Researcher: What surface does the binder cover on our target, a bacterial tetracyclin repressor-like C-terminal domain-containing protein? Here are the sequences.

Target: MNGVAFESEILERLLEKDSRYPEKAYVFLLLSLQRVIGRLPKPRHVRGTELALGCRDLALELYGPMARTVLEHWGIRETSAFGDLVFNLLEVGVLSKSEEDARADFDAVFDFAEVFERAARRRHPA

Starting nanobody: QVQLQESGGGLVQAGGSLRLSCAASGRLFKFFNKGWFRKAPGKEREFVAAIVAFDGSTYYADSVKGRFAFSRDNAKNTVYLQMNSLKPEDTAVYYCVAAISLHGFDTDEDEYNYWGQGTQVTVSS

Modeller: The site spans the target's N-terminal stretch, a helix carrying L30 to G38, and loops around P43–V46 and G93–D101. Numbering is sequential along each chain, not an antibody scheme. All structures and outcomes here are computed, not measured. Each mutant is built on and compared with the reference, the best design so far. Initially that is the starting nanobody, which the prediction cannot place reliably.

Researcher: Would I100→H in CDR3 be a step backward for this binder?

Modeller: Yes, predicted binding worsens. Neither design has a dependable pose, so contacts cannot say why a more polar side chain fares worse. We keep I100.

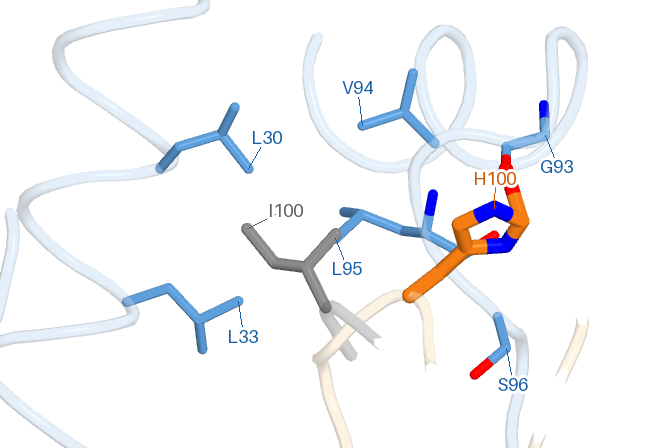
I100→H near target L30, L95 and S96, with the old side chain gray, the new one orange and target residues blue. Only one of the repeated predictions is pictured each time, with dashes for its possible hydrogen bonds; only those that persist from model to model count as bonds in the text.

Researcher: For D55→N/G104→P, which way does binding move?

Modeller: Upward, in the prediction, and this becomes the reference. A credible pose emerges, with CDR3's P104 against target P43 and R44, while CDR2's N55 makes no lasting contact. Proline may stiffen the loop as well as add nonpolar surface, though this pair cannot separate the two edits.

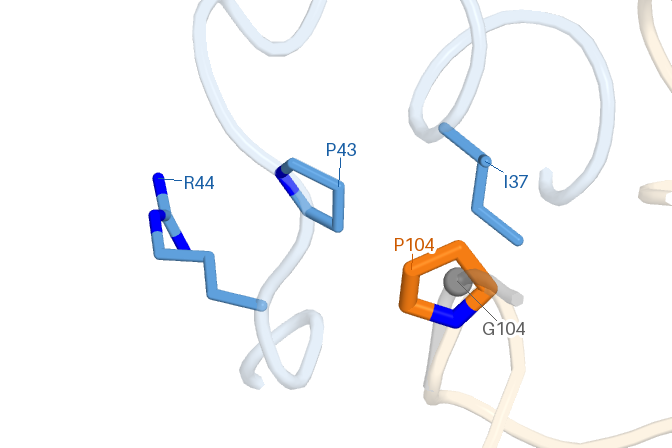
G104→P beside target I37, P43 and R44.

Researcher: Tell me whether F31→M/I100→W affects binding.

Modeller: It seems to: predicted binding weakens sharply, and the pose becomes uncertain. In the reference, CDR1's F31 lies against target V4, L30, L31 and Q34. Binder I100 meets target L30 and L95, and shares a backbone hydrogen bond with S96. Losing the aromatic ring or crowding that hydrophobic patch with tryptophan could each be responsible.

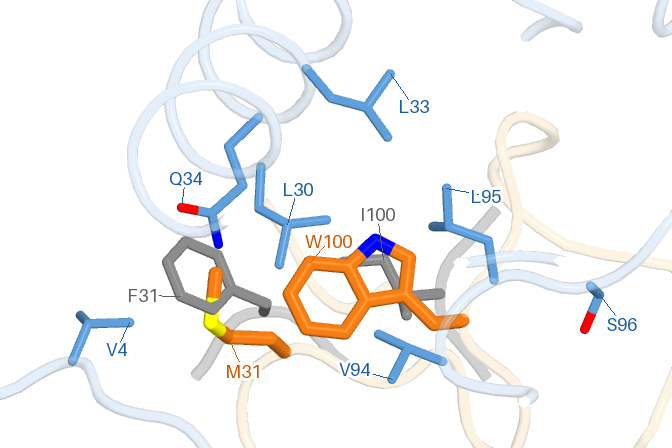
F31→M/I100→W among target V4, L30, Q34 and L95.

Researcher: Weaker or stronger: the binder with L102→W/P104→E?

Modeller: Much weaker, as modelled, with no reliable pose. The reference's L102 nestles against target L33, H45 and V46, bonding backbone to backbone with V46. Tryptophan may be too large there, while glutamate gives up the proline ring that meets target P43 and R44.

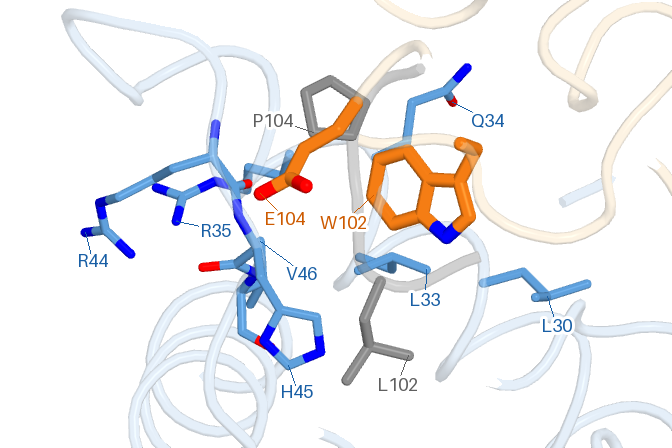
L102→W/P104→E overlaid on the earlier pose, near target L33, R44, H45 and V46.

Researcher: What does L28→F/F105→L do to the strength of the complex?

Modeller: It is predicted to weaken it greatly. CDR1's L28 rests on target F6 and CDR3's F105 on target P43, but the mutant cannot be placed with confidence. Both positions stay hydrophobic, which suggests that shape matters at one or both.

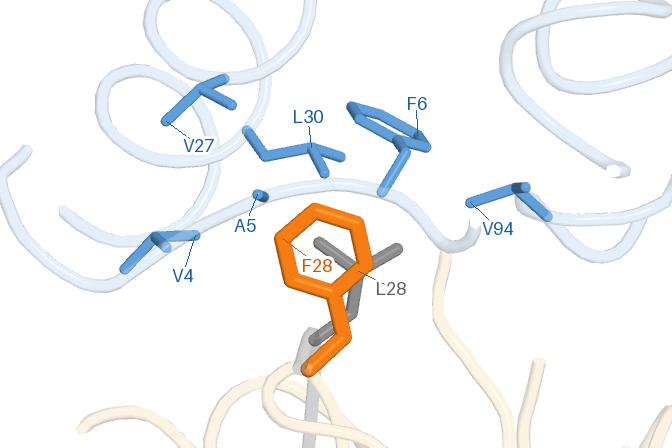
L28→F overlaid on the earlier pose, near target F6, V27 and L30.

Researcher: Would H103→R/F105→Y set the binder back?

Modeller: No, it is a predicted step forward, and the new reference. Binder R103 keeps histidine's contact with target H45 and adds a salt bridge to E100. Binder Y105 still presents a ring to target P43, though framework Q1 leaves target I10. The charge pair is a plausible cause, but tyrosine may contribute.

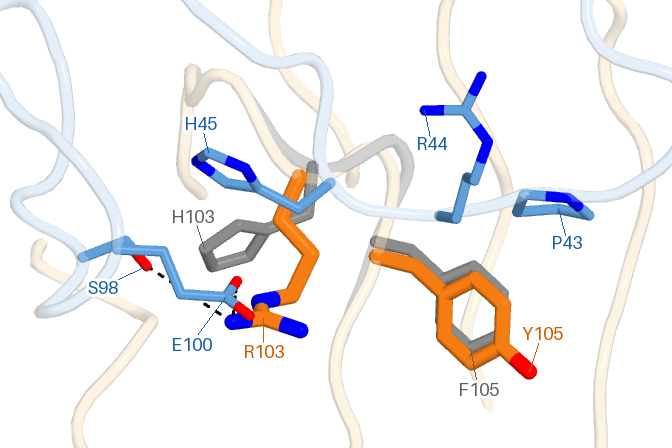
H103→R/F105→Y beside target P43, H45 and E100.

Researcher: For L28→A/K30→Y/F31→V/L102→F, indicate the direction of any change in binding.

Modeller: Steeply downward, by prediction, with no trustworthy pose. Shrinking binder L28 and F31 removes surface that covers target F6, V4 and the helix. Binder K30, which touches target V4 and hydrogen-bonds through its backbone to Q34, turns aromatic, as does L102 beside target L33. No single edit can be blamed.

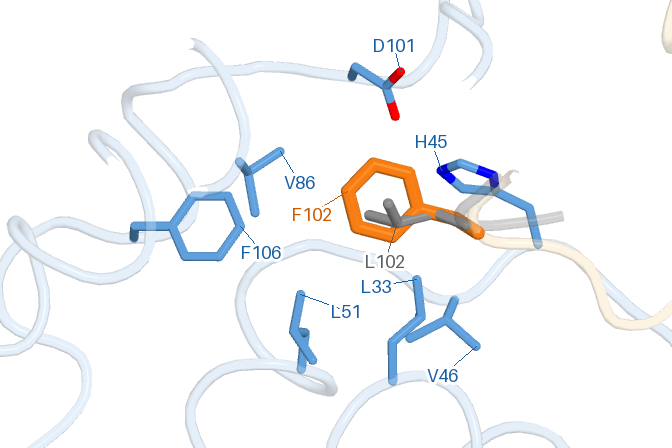
L102→F near target L33, H45 and V46.

Researcher: Does F54→A in CDR2 affect binding?

Modeller: It seems to: predicted binding improves greatly, and we carry it forward. Phenylalanine meets target Q34 and G38, whereas alanine meets Q34 and I37. Elsewhere, binder Q1 regains target I10 and hydrogen-bonds to E7's backbone, and binder R27 reaches E7, though L102 loses its packing against target V46. Perhaps the bulky ring keeps the nanobody from seating well against the helix.

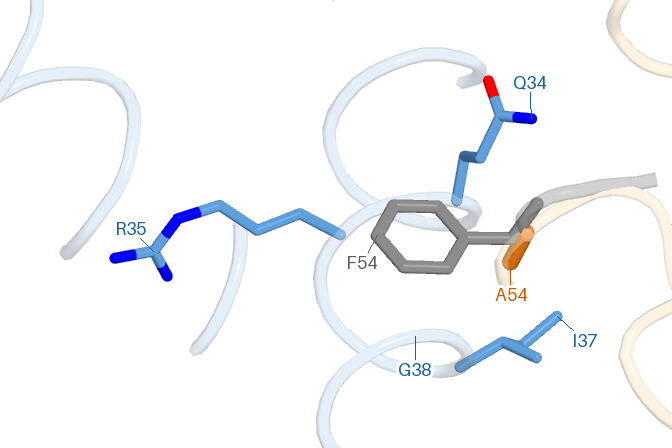
F54→A beside target Q34, I37 and G38.

Researcher: Weaker or stronger with G26→I/L28→W, both in CDR1?

Modeller: Far weaker, in the prediction. Tryptophan hydrogen-bonds to target E7 and reaches E23, V27 and L30, but abandons leucine's contact with F6. Binder position 26 stops brushing target E7, and Q1 loses both E7 and I10. The extra bulk may disturb the fit along the target's N-terminal stretch despite those new contacts.

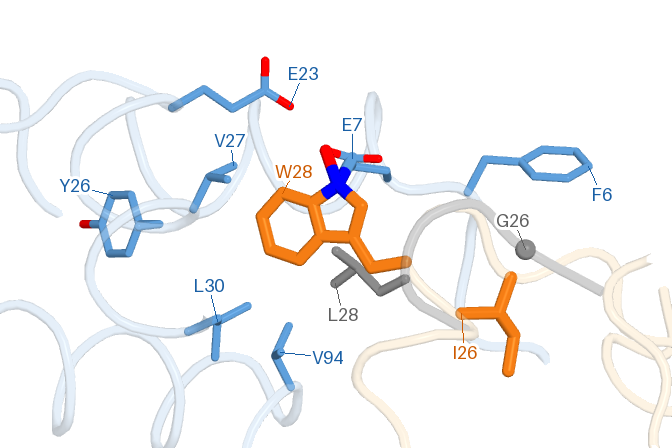
G26→I/L28→W near target F6, E7, E23 and L30.

Researcher: What does S101→Y in CDR3 do to the complex?

Modeller: It weakens predicted binding severely. Serine hydrogen-bonds to the backbone of target S96, while tyrosine only leans on that residue. Binder R103 also loses target H45 and its salt bridge to E100. A small polar side chain seems to hold this part of the loop in position.

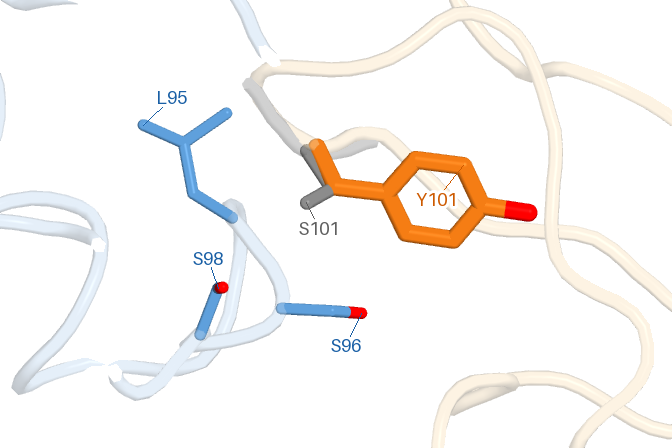
S101→Y beside target L95, S96 and S98.

Researcher: Would P104→G be a step backward?

Modeller: Yes, modelled binding worsens. Proline sits against target I37, P43 and R44, whereas glycine merely grazes I37. Binder S101 loses its bond to target S96, and new contacts, including binder R103's hydrogen bond to target S98, do not compensate. This reversal isolates proline's value, probably a mix of packing and rigidity.

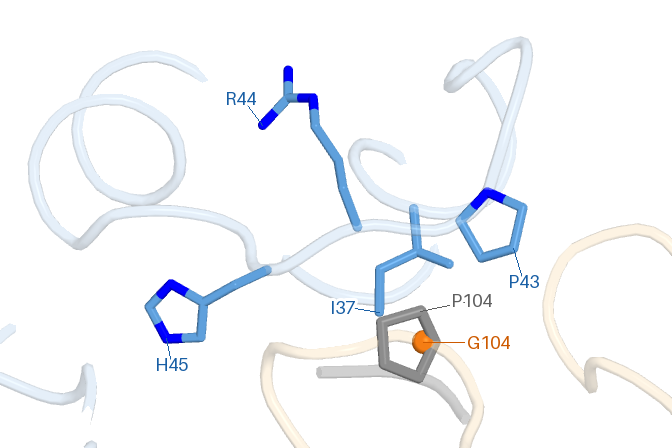
P104→G beside target I37, P43 and R44.

Researcher: Which direction does binding take with K30→Q/F32→L in CDR1?

Modeller: No directional change is predicted, so the reference stays. Binder Q30 makes a backbone hydrogen bond to target Q34, which lysine only skims, and neither residue at binder position 32 holds a contact. A few contacts disappear elsewhere, including binder Q1's bond to target E7, with little net effect.

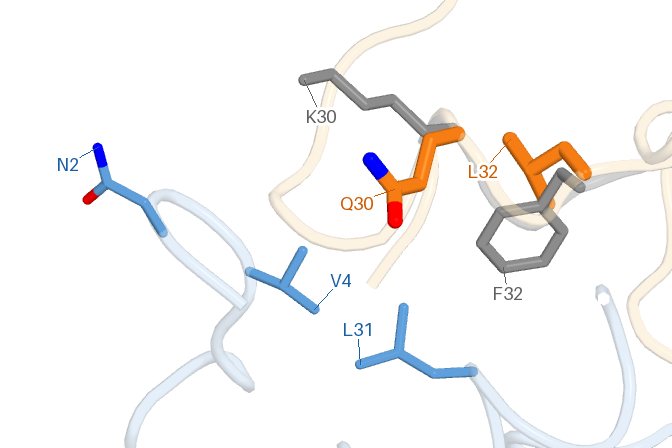
K30→Q/F32→L near target N2, V4 and L31.

Researcher: Tell me whether K30→Q/S57→N affects binding.

Modeller: It doesn't appear to in the prediction. Binder Q30 again bonds to target Q34. CDR2 position 57 loses a faint touch on target P43, and binder P104 slips off R44. Position 57 looks peripheral, and we keep the reference.

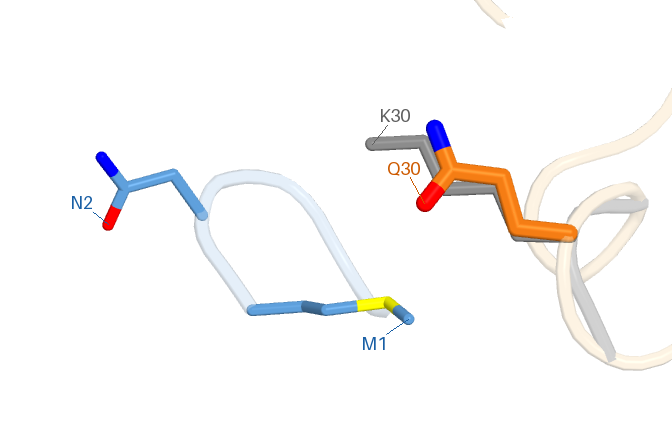
K30→Q near target M1 and N2.

Researcher: Weaker or stronger: G26→A/R27→A/I100→M/R103→V?

Modeller: Predicted to be much weaker. Binder A26, like glycine, only brushes target E7. A27 gives up arginine's close contact with target A5 and E7, and Q1 loses E7 and I10. Binder V103 keeps target H45 but cannot pair with E100. M100 adds target L30 and V94 to its L95 contact, yet the combination fails, possibly because both arginines face acidic residues.

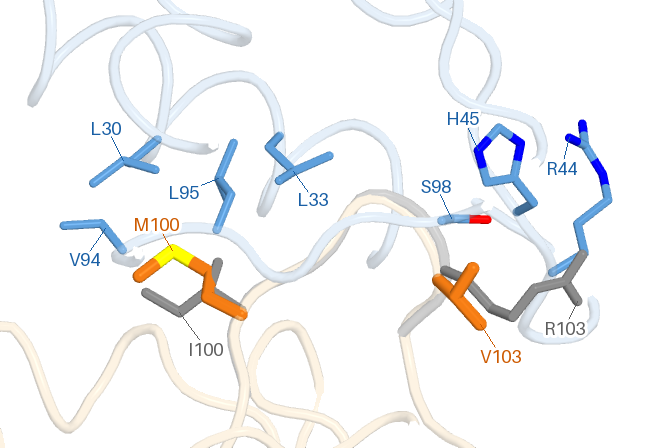
I100→M/R103→V near target L30, H45, V94 and L95.

Researcher: What does K30→Q alone do to the strength of the complex?

Modeller: Nothing notable, as computed, and the reference stands. A light touch on target Q34 becomes a backbone hydrogen bond, but an extra bond in a model need not mean a gain.

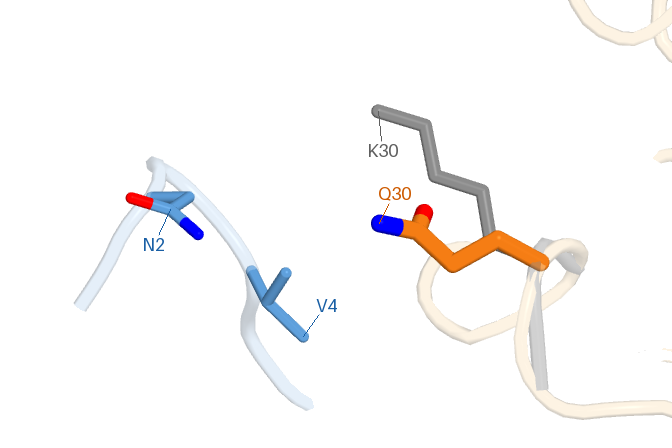
K30→Q near target N2 and V4.

Researcher: Would K30→Q/D110→S/E111→K/N113→I be a step backward?

Modeller: No, a predicted step forward, and it becomes the reference. In CDR3, I113 trades asparagine's hydrogen bond to target G93's backbone for packing against S96. Binder K111 retains the backbone bond to S96, and position 110 still has no stable contact. Binder Q30 just grazes target V4 and Q34, while R27 gains F6. Since K30→Q alone is neutral, the CDR3 edits probably matter more. Shedding negative charge may suit the acidic target E100 and D101, though no contact shows this.

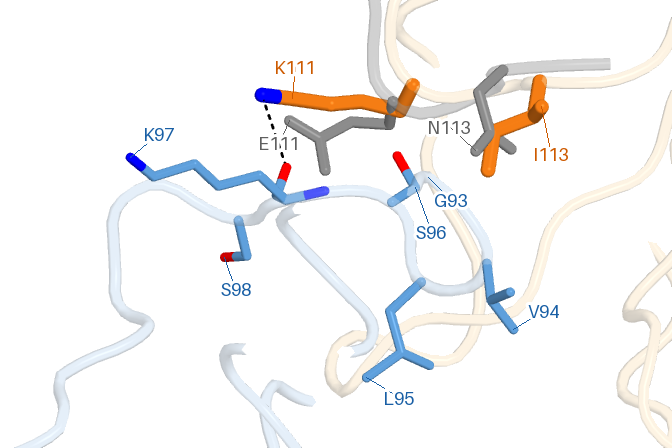
E111→K/N113→I beside target G93, S96 and K97.

Researcher: For I100→L/S101→T, indicate the direction of any change in binding.

Modeller: Sharply downward, in the prediction. Leucine keeps target L95 and the backbone bond to S96, and adds L30. Threonine, however, rests against target S96 without serine's hydrogen bond, and binder Q1 loses target E7 and I10. The lost bond echoes S101→Y, although leucine may share the blame.

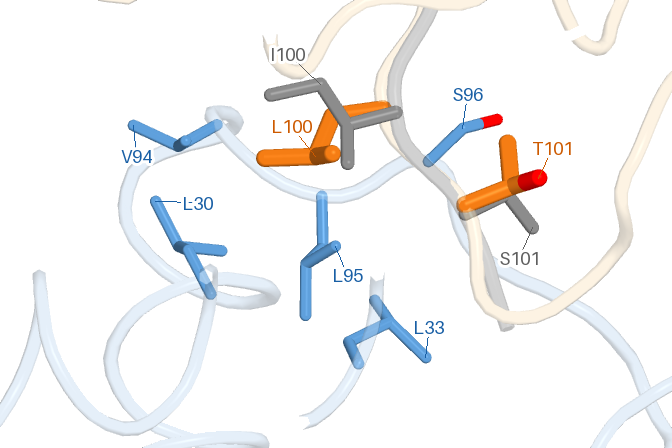
I100→L/S101→T near target L30, L95 and S96.

Researcher: Which design is best overall?

Modeller: The one carrying K30→Q/F54→A/D55→N/H103→R/G104→P/F105→Y/D110→S/E111→K/N113→I. It is predicted to bind far better than the start, with a confidently modelled interface.

Final nanobody: QVQLQESGGGLVQAGGSLRLSCAASGRLFQFFNKGWFRKAPGKEREFVAAIVAANGSTYYADSVKGRFAFSRDNAKNTVYLQMNSLKPEDTAVYYCVAAISLRPYDTDESKYIYWGQGTQVTVSS

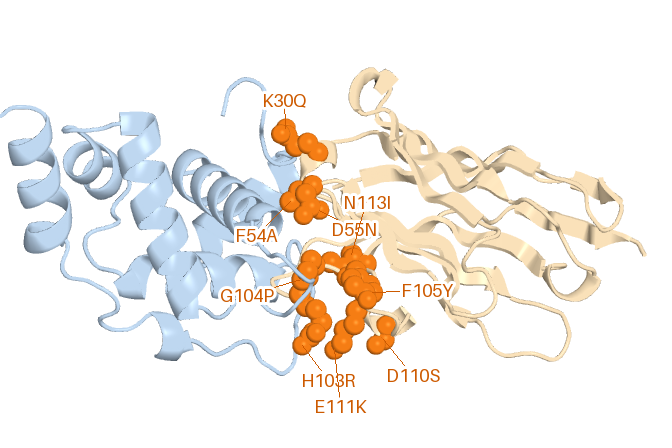
The whole final complex, with the target pale blue, the binder pale orange and side chains that differ from the start as orange spheres.

Researcher: What does this target want from a binder?

Modeller: The predictions favor a CDR3 that hydrogen-bonds to the backbone of both target loops, at S96 and V46. On the binder, that means aliphatic I100 and L102, a small hydroxyl at S101, R103 facing target E100, a rigid P104 and an aromatic ring at 105 against target P43. In CDR1, they favor L28 and F31 over the hydrophobic patch around target F6 and L30, with R27 and framework Q1 near target E7. Binder position 54 does better small, and a less acidic CDR3 end with I113 fares well, while 30, 32 and 57 tolerate the changes tried.

The predictions disfavor histidine at binder position 100, tyrosine at 101 and glycine at 104. They also caution against resizing binder residues 28, 31 or 102, or removing the arginines, although that evidence comes only from combined edits.